# Antibody Fv variants against a Gilliamella DUF1870 domain-containing protein

Target sequence: MTNIELKALRRLFFLDVADAATYIGKCSKRAWQYWESGSRKISDDVINIMNKLKEERTELLLLLQTDNLFSNLVYSRLIDSVKAELYSKGFIDKIIY

Starting Fv, numbered sequentially along each chain: VH: EVQLQQSGAELVRPGSSVKISCKGSGYLSIIYVINWVKQRPGQGLEWIGQIDPEDGKTNYNGKFKGKATLTADKSSSTAYMQLSSLTSEDSAVYFCASSRPSRLRGMEFWGQGTSVTVSS VL: DIVLTQSPASLTVSLGQRATISCRASESLALSSLNLLHWYQQKPGQPPKLLIYRASKLESGIPARFSGSGSRTDFTLTINPVEADDVATYYCQQSRSRLLTFGGGTKLEIK

Backbone model:
Amino acid sequence: MTNIELKALRRLFFLDVADAATYIGKCSKRAWQYWESGSRKISDDVINIMNKLKEERTELLLLLQTDNLFSNLVYSRLIDSVKAELYSKGFIDKIIY
Amino acid sequence: EVQLQQSGAELVRPGSSVKISCKGSGYLSIIYVINWVKQRPGQGLEWIGQIDPEDGKTNYNGKFKGKATLTADKSSSTAYMQLSSLTSEDSAVYFCASSRPSRLRGMEFWGQGTSVTVSS
Amino acid sequence: DIVLTQSPASLTVSLGQRATISCRASESLALSSLNLLHWYQQKPGQPPKLLIYRASKLESGIPARFSGSGSRTDFTLTINPVEADDVATYYCQQSRSRLLTFGGGTKLEIK
Repeated sequence: MTNIELKALRRLFFLDVADAATYIGKCSKRAWQYWESGSRKISDDVINIMNKLKEERTELLLLLQTDNLFSNLVYSRLIDSVKAELYSKGFIDKIIY
Repeated sequence: EVQLQQSGAELVRPGSSVKISCKGSGYLSIIYVINWVKQRPGQGLEWIGQIDPEDGKTNYNGKFKGKATLTADKSSSTAYMQLSSLTSEDSAVYFCASSRPSRLRGMEFWGQGTSVTVSS
Repeated sequence: DIVLTQSPASLTVSLGQRATISCRASESLALSSLNLLHWYQQKPGQPPKLLIYRASKLESGIPARFSGSGSRTDFTLTINPVEADDVATYYCQQSRSRLLTFGGGTKLEIK
């Protein structure tokens, strides 16, 4: 995973740097910024989590209905990102809570 | 790689309580919820409930409300299940297993199981 | 509660043959175009292992001789060809409801 890819995925998931650092990186905002700039090698744990979130997001796009049973911040932002994409594709009347 | 490590076997008396643990990786808590599953000797699988370790939110099988209490400590990446007012019917192997909050996948990773034996 | 009924309760097959295990749900497991039915293998003294998710998707690391099919209320796990390592109990499980339930299990034996 490249630094450009990391930044692109973070933005795709509707996460700011502070939230990504706190909930995914378990690190400071500055440490996350070093990864996105290419100044440091991205943690393998972060690469694994980002790839799993990408996979999950792709699968959630298969649903026109989401069950937001859990209020986990990262997951709720992932759901918002999925809803935004479905809305932009004209599926607004098929989004069910 | 995700791994779930459960606490060791318990031999306990009727009417007492027991608390078993399920320790996973720290990054597991944001993508996975922890399920608890009961299996009596020679019997099938029975879902007890689940907990999101990130915020502590739970969802119980109504059959186990009052029997099981699920908690989590996200700083140690550990989920707990406490069983109260133990009877011989509670003698079983208890598994923890991770699944995604969306319910689009099954239970992907399983602990090794914790045997609880309730005897007089 | 969604009840999952597995059949047969026990199945004996020869090595190299096909094993077929059925799971029937008391109500539809469909959500949109997805079927929220999963299959597990459990060997004695071990935790269950996920084989198939969403009726037909093969979990990573599971041999292709395992396959799943079906929709709505009727689902099938197929093992073809059966190998000695497949001696186990097989369970279906649904996640369509917030109350997760398992089937009663099917024990596979080799003759």

All structures and binding outcomes described here are computed predictions, and none has been measured.

## CDR-H3 and the light-chain loops

Swapping heavy-chain Arg100 to Tyr probably leaves the Fv binding less tightly than the starting design. In CDR-H3, the arginine forms salt bridges with target Glu55 and Glu56 and lies against Glu56. The tyrosine variant has no reliable docked structure, so its contacts are unknown, but a neutral ring would give up the charge pairing. The starting design remains the current lead.

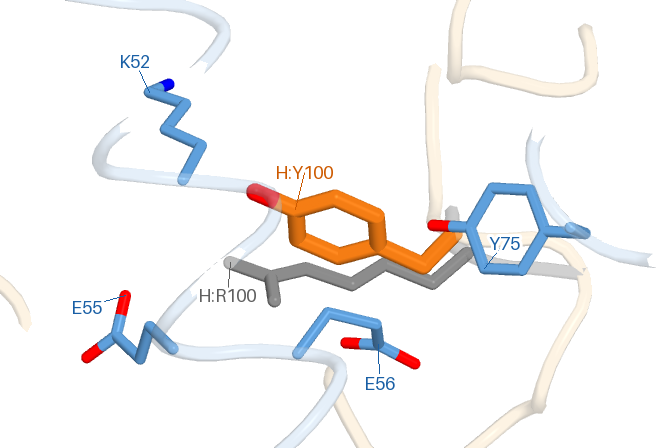
Heavy-chain Arg100 to Tyr near target Lys52, Glu55, Glu56 and Tyr75, with the old side chain gray, the new one orange and target residues blue. In every panel, a dashed line is a polar contact in that particular model; the text follows the consensus of the predictions, so the two can differ.

Predicted affinity following light-chain Leu34 to Gln and Leu100 to Phe turns out higher, and this variant becomes the current lead. Position 34, in CDR-L1, touches target Leu63 with either side chain, while position 100, in CDR-L3, makes no lasting contact with either. Light-chain Ser32 takes over from Leu31 against target Leu63, and heavy-chain Asp55 gains hydrogen bonds to the backbone of target Ser71 and Asn72. This suggests a small change in seating, which cannot be assigned to either swap.

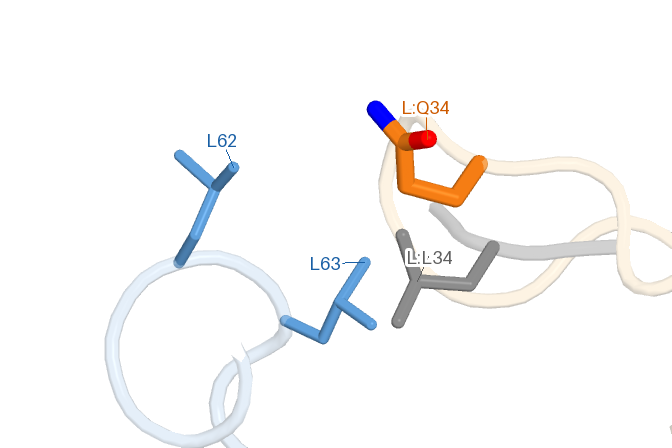
Light-chain Leu34 to Gln beside target Leu62 and Leu63.

## The heavy-chain contact surface

The expected affinity conferred by heavy-chain Ile30 to Phe and Gln50 to Tyr trails far behind that of the current lead. Ile30, in CDR-H1, rests on target Ile24 and Ile49, and Gln50, in CDR-H2, rests on target Phe70. No dependable complex emerges for the variant. Either aromatic ring could crowd a site already filled by a smaller side chain, and neither is kept.

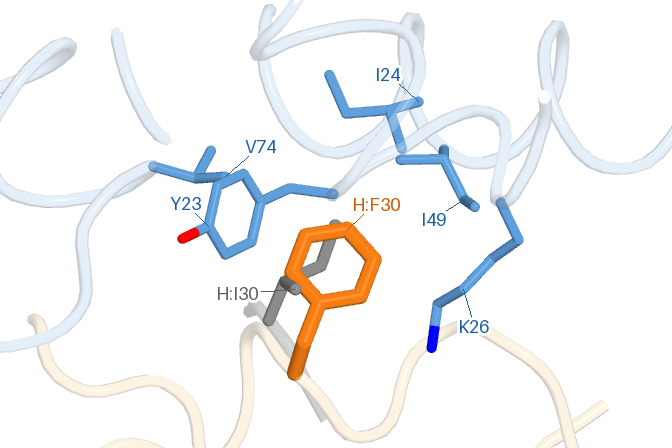
Heavy-chain Ile30 to Phe among target Tyr23, Ile24, Lys26, Ile49 and Val74.

With heavy-chain Ile51 to Phe and Arg105 to Lys, binding is probably much looser, and the current lead stands. Ile51 has no stable target contact, whereas Arg105, in CDR-H3, pairs with target Glu55 and Glu59. The variant's placement is too uncertain to read. Lysine keeps the charge but has less reach and hydrogen-bonding capacity, and phenylalanine might disturb CDR-H2 from within, so either could be responsible.

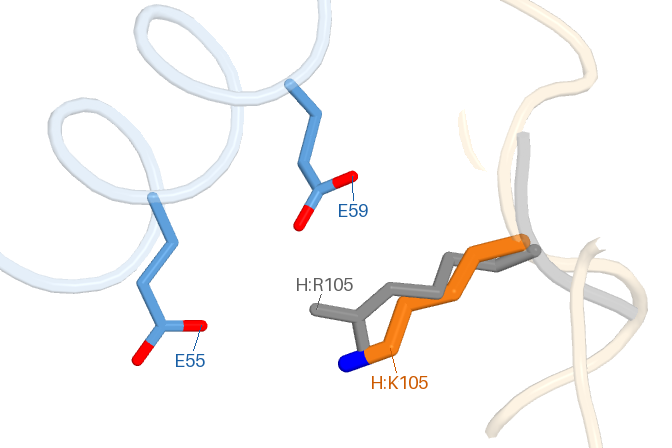
Heavy-chain Arg105 to Lys with target Glu55 and Glu59.

Heavy-chain Ile30 to Val probably leaves the Fv binding more tightly, and the swap is carried forward. Where isoleucine meets target Ile24 and Ile49, valine meets target Val74, and its backbone hydrogen-bonds to target Asn72. Removing a methyl group appears to let this part of CDR-H1 settle toward the target loop while remaining hydrophobic.

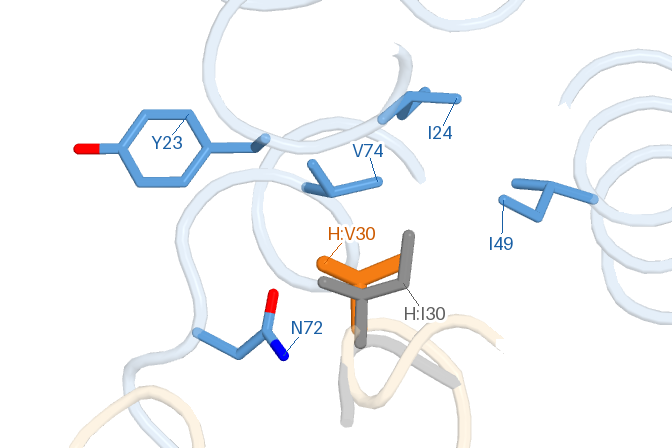
Heavy-chain Ile30 to Val with target Tyr23, Ile24, Ile49, Asn72 and Val74.

## CDR-L1, CDR-H1 and the target helices

Computed affinity following light-chain Ser32 to Met turns out higher, making this variant the current lead. Serine hydrogen-bonds to the backbone of target Leu63, whereas methionine lies across target Leu63 and Leu64. Covering these leucines with a flexible, nonpolar chain plausibly outweighs the lost bond. The gain comes even though heavy-chain Lys57 loses its hydrogen bond to the target Leu69 backbone and heavy-chain Arg103 loses its salt bridge to target Asp67.

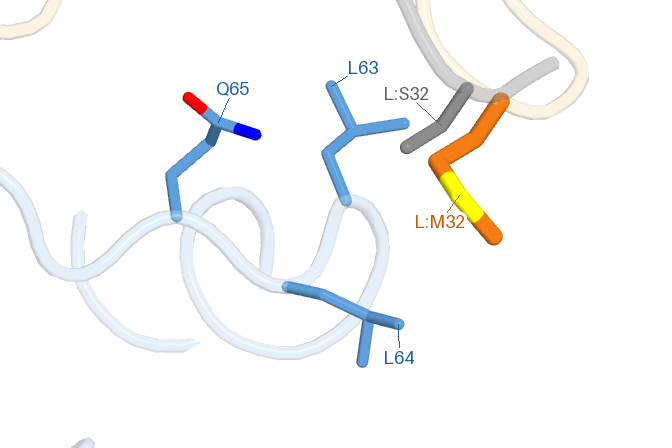
Light-chain Ser32 to Met with target Leu63, Leu64 and Gln65.

The predicted affinity conferred by heavy-chain Ser29 to Gly roughly equals that of the current lead, and the swap is not adopted. The CDR-H1 serine only grazes target Lys26, and glycine makes no persistent contact, so little is given up locally. Light-chain Arg54 also stops resting against target Glu59, with no evident cost.

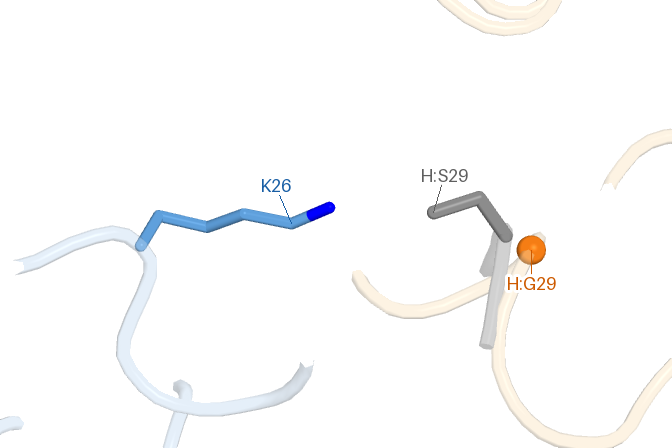
Heavy-chain Ser29 to Gly near target Lys26.

With heavy-chain Gly26 to Arg, Ser29 to Gly and Leu104 to His, plus light-chain Tyr53 to Val, binding is probably tighter, and all four swaps enter the current lead. Gly26 has no regular contact, but arginine there reaches target Asp45 and Ile49, forming a salt bridge with the aspartate and a hydrogen bond to the target Ile24 backbone. His104 keeps the leucine's contacts with target Glu59, Leu60, Leu63 and Gln65 and adds a hydrogen bond to target Glu56, as suits a polar ring on a partly acidic, partly hydrophobic surface.

Heavy-chain Gly29 brushes target Asn72, and the light-chain framework swap removes a marginal contact with target Glu59. Elsewhere, CDR-H2 gains contacts with target Tyr23, Leu69 and Asn72, while heavy-chain Arg100 lets go of target Glu55 and heavy-chain Ser102 loses its bond to target Glu56. Arg26 and His104 offer the clearest chemical explanations, but the gain belongs to the set.

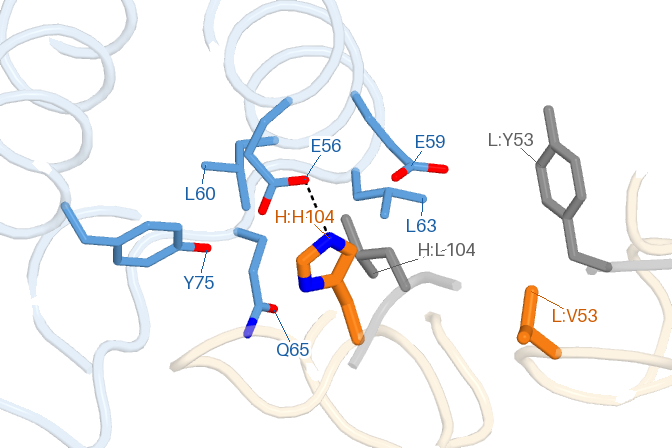
Heavy-chain Leu104 to His and light-chain Tyr53 to Val with target Glu56, Glu59, Leu60, Leu63, Gln65 and Tyr75.

## Around target Glu56 and Phe70

Heavy-chain Asn59 to Leu and Arg100 to Asn probably leave the Fv binding far less tightly, and both are discarded. Asn59 sits at the fringe of target Leu69 and Phe70. Arg100 pairs with target Glu56, despite lying near the like charge of target Lys52. The variant cannot be docked with confidence. Losing the salt bridge is a plausible cause, although Leu59 may contribute.

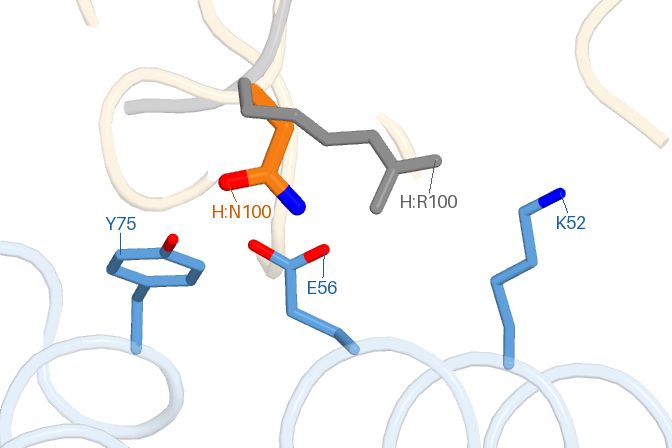
Heavy-chain Arg100 to Asn, with the variant overlaid on the earlier design's pose, near target Lys52, Glu56 and Tyr75.

Modelled affinity following heavy-chain Ile31 to Leu and Pro101 to Gly turns out much lower, so the current lead is unchanged. Leucine keeps the isoleucine's contacts with target Lys52 and Leu53 and extends to Glu56 and Tyr75. Glycine preserves the proline's backbone hydrogen bond with target Leu69 but loses its packing against target Phe70 and Tyr75. Removing the ring may both uncover these aromatics and loosen CDR-H3. New salt bridges elsewhere, including heavy-chain Glu54 with target Lys26, evidently do not compensate.

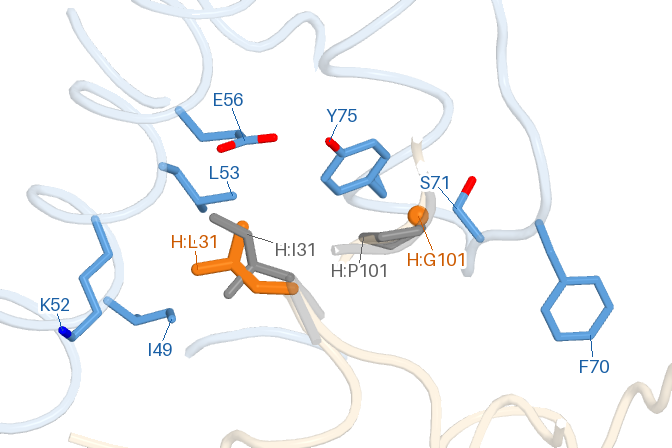
Heavy-chain Ile31 to Leu and Pro101 to Gly with target Lys52, Leu53, Glu56, Phe70 and Tyr75.

## CDR-L1 and CDR-H3 near target Leu63

The expected affinity conferred by light-chain Leu31 to Tyr and Met32 to Gly about matches that of the current lead, which is retained. Leu31 has no consistent contact, but tyrosine lies against target Gln65, Asp67 and Ile96 and hydrogen-bonds to Asp67 and the Tyr97 backbone. Met32, which by now rests on target Lys94, gives way to a glycine that only skims target Ile96. The tyrosine's gains may offset the missing methionine.

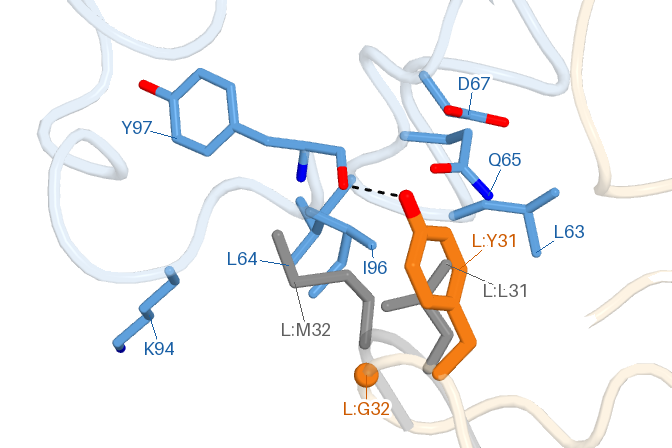
Light-chain Leu31 to Tyr and Met32 to Gly with target Gln65, Asp67, Lys94, Ile96 and Tyr97.

With heavy-chain Arg100 to His and light-chain Met32 to Leu, binding is probably far looser, and neither swap is kept. The original residues contact target Glu56 and Lys94, respectively, and the variant yields no trustworthy complex. Histidine is shorter than arginine and mostly uncharged. The leucine's effect is not isolated, but tyrosine, asparagine and histidine at heavy-chain position 100 all accompany an uncertain placement, pointing to a need for the long cationic side chain.

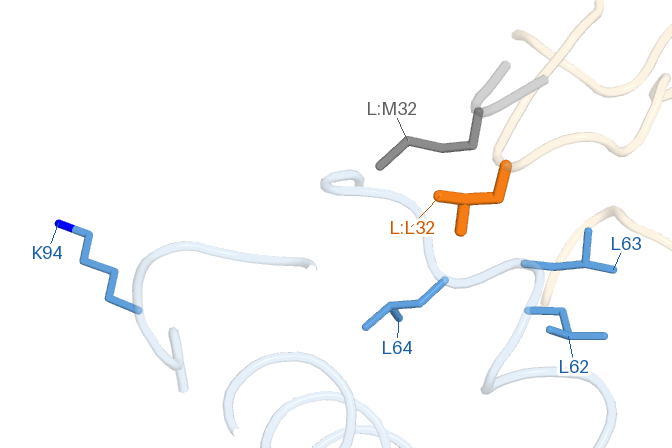
Light-chain Met32 to Leu with target Leu62, Leu63, Leu64 and Lys94.

Heavy-chain Ile31 to Leu, Arg103 to Ser and His104 to Leu, together with light-chain Met32 to Ser, probably leave the Fv binding much less tightly. The current lead stays. Leu31 adds target Glu56 to its contacts with Lys52 and Leu53, but Ser103 loses the arginine's hold on target Asp67 and Leu69. Leu104 retains only target Glu59 and Leu63, giving up the hydrogen bond to Glu56, and light-chain Ser32 meets target Leu63 instead of Lys94. Heavy-chain Arg26 also detaches from target Ile24 and Asp45. With so much polar pairing lost, no single swap can be blamed.

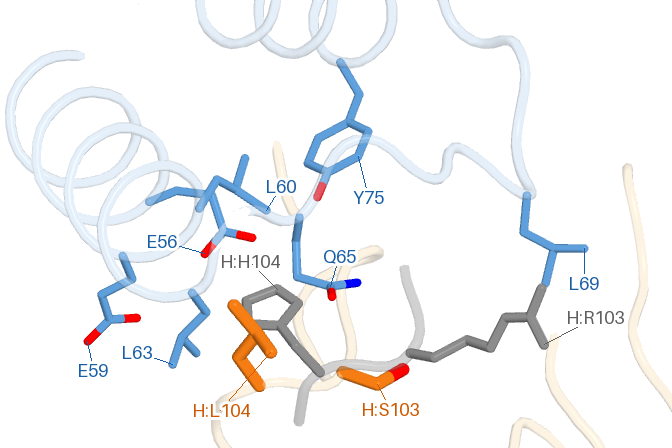
Heavy-chain His104 to Leu and Arg103 to Ser with target Glu56, Glu59, Leu60, Leu63, Gln65 and Leu69.

Predicted affinity following light-chain Gln34 to Leu and Arg98 to Tyr turns out essentially unchanged, and the pair is not carried forward. Leu34 keeps the glutamine's contact with target Leu63 and adds Gln65. In CDR-L3, Tyr98 leans on target Leu69 as arginine does. Both sites appear to accept different chemistry as long as these leucines stay covered.

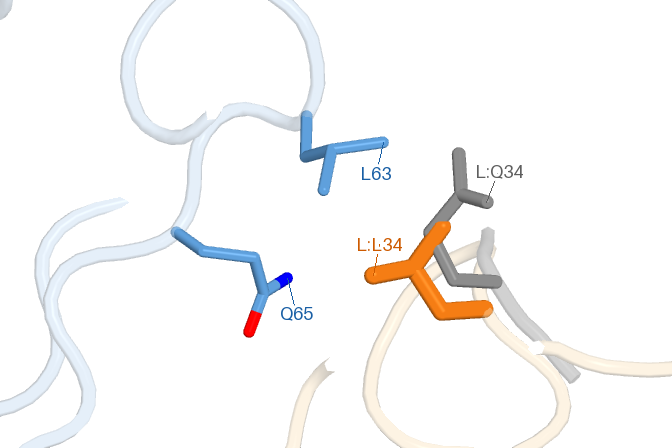
Light-chain Gln34 to Leu with target Leu63 and Gln65.

## The flanks of CDR-H1, CDR-H3 and CDR-L3

The computed affinity conferred by heavy-chain Gly29 to Ser trails that of the current lead by a wide margin, so glycine stays. Both residues only brush target Asn72, and local contacts do not explain the drop. Nearby, heavy-chain Arg26 leaves target Ile49 for Lys26, heavy-chain Tyr32 leaves target Lys52, and heavy-chain Asp52 loses its hydrogen bond to target Asn72. Because serine and glycine are interchangeable in the earlier background, glycine may matter only alongside the swaps that accompany it, perhaps by letting the backbone position Arg26.

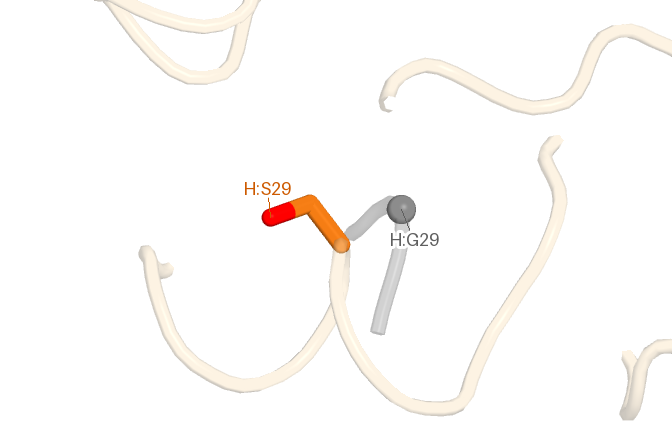
Heavy-chain Gly29 to Ser, with no target residue close enough to be drawn.

With heavy-chain Arg105 to Gly, binding is probably much looser, and the arginine is retained. Its salt bridge to target Glu59 disappears, and glycine offers no replacement. Packing also lapses between heavy-chain Arg26, Tyr32 and Gln50 and target Ile49, Lys52 and Phe70, respectively. This lone swap suggests that the arginine helps seat the wider interface, through its charge pairing or by supporting the shape of CDR-H3.

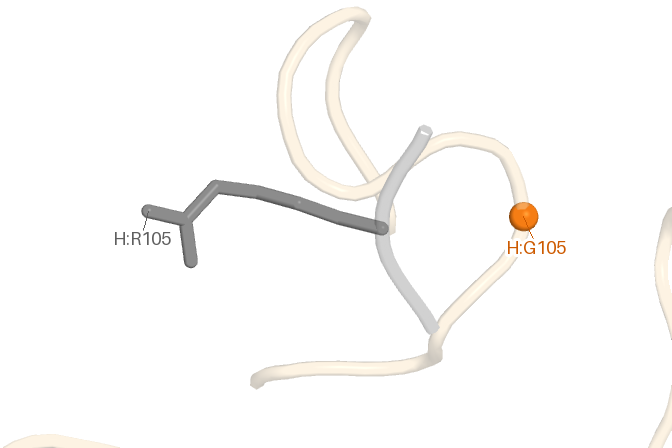
Heavy-chain Arg105 to Gly, with the old binder overlaid on the new pose and no target residue close enough to be drawn.

Light-chain Arg98 to Tyr alone probably leaves the Fv binding about as tightly, and the current lead is kept. Either side chain rests on target Leu69, so positive charge seems unnecessary here. Heavy-chain Arg26 and His104 lose contact with target Ile49 and Gln65, respectively, without a clear penalty.

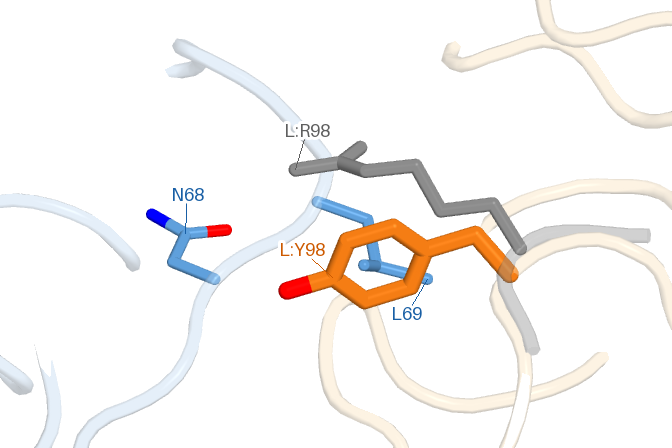
Light-chain Arg98 to Tyr with target Asn68 and Leu69.

## The final design and the target's preferences

The best design overall carries heavy-chain Gly26 to Arg, Ser29 to Gly, Ile30 to Val and Leu104 to His, with light-chain Ser32 to Met, Leu34 to Gln, Tyr53 to Val and Leu100 to Phe. It is predicted to bind far better than the starting Fv, with a confidently modelled interface.

Final sequence: VH: EVQLQQSGAELVRPGSSVKISCKGSRYLGVIYVINWVKQRPGQGLEWIGQIDPEDGKTNYNGKFKGKATLTADKSSSTAYMQLSSLTSEDSAVYFCASSRPSRHRGMEFWGQGTSVTVSS VL: DIVLTQSPASLTVSLGQRATISCRASESLALMSQNLLHWYQQKPGQPPKLLIVRASKLESGIPARFSGSGSRTDFTLTINPVEADDVATYYCQQSRSRLFTFGGGTKLEIK

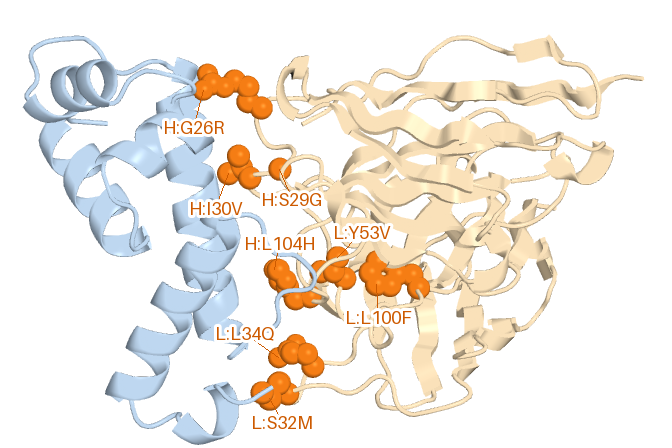
The whole final complex, with the target pale blue, the binder pale orange and side chains that differ from the start shown as orange spheres.

The predictions favor long, positively charged side chains facing the target's acidic helical residues. Heavy-chain Arg100 at target Glu56 and heavy-chain Arg105 at target Glu59 have the strongest support, since replacing either alone lowers predicted affinity. Heavy-chain Arg26 at target Asp45, Arg103 at target Asp67 and the hydrogen-bonding His104 fit the same polar pattern, though none is tested alone.

Between these charges, the predictions favor compact nonpolar residues: heavy-chain Val30 and Ile31 around target Leu53, and heavy-chain Pro101 against target Phe70 and Tyr75. CDR-H2 supplies hydrogen bonds to the target loop from Leu69 to Asn72. On the light chain, methionine is preferred to serine at position 32, while positions 34 and 98 tolerate more than one way of covering target Leu63 and Leu69.

The predictions argue against removing the CDR-H3 arginines at 100 and 105, or restoring serine at heavy-chain position 29 in the final background. On the less direct evidence of combined swaps, they also disfavor aromatic bulk at heavy-chain positions 30, 50 and 51, leucine at 31 and glycine at 101.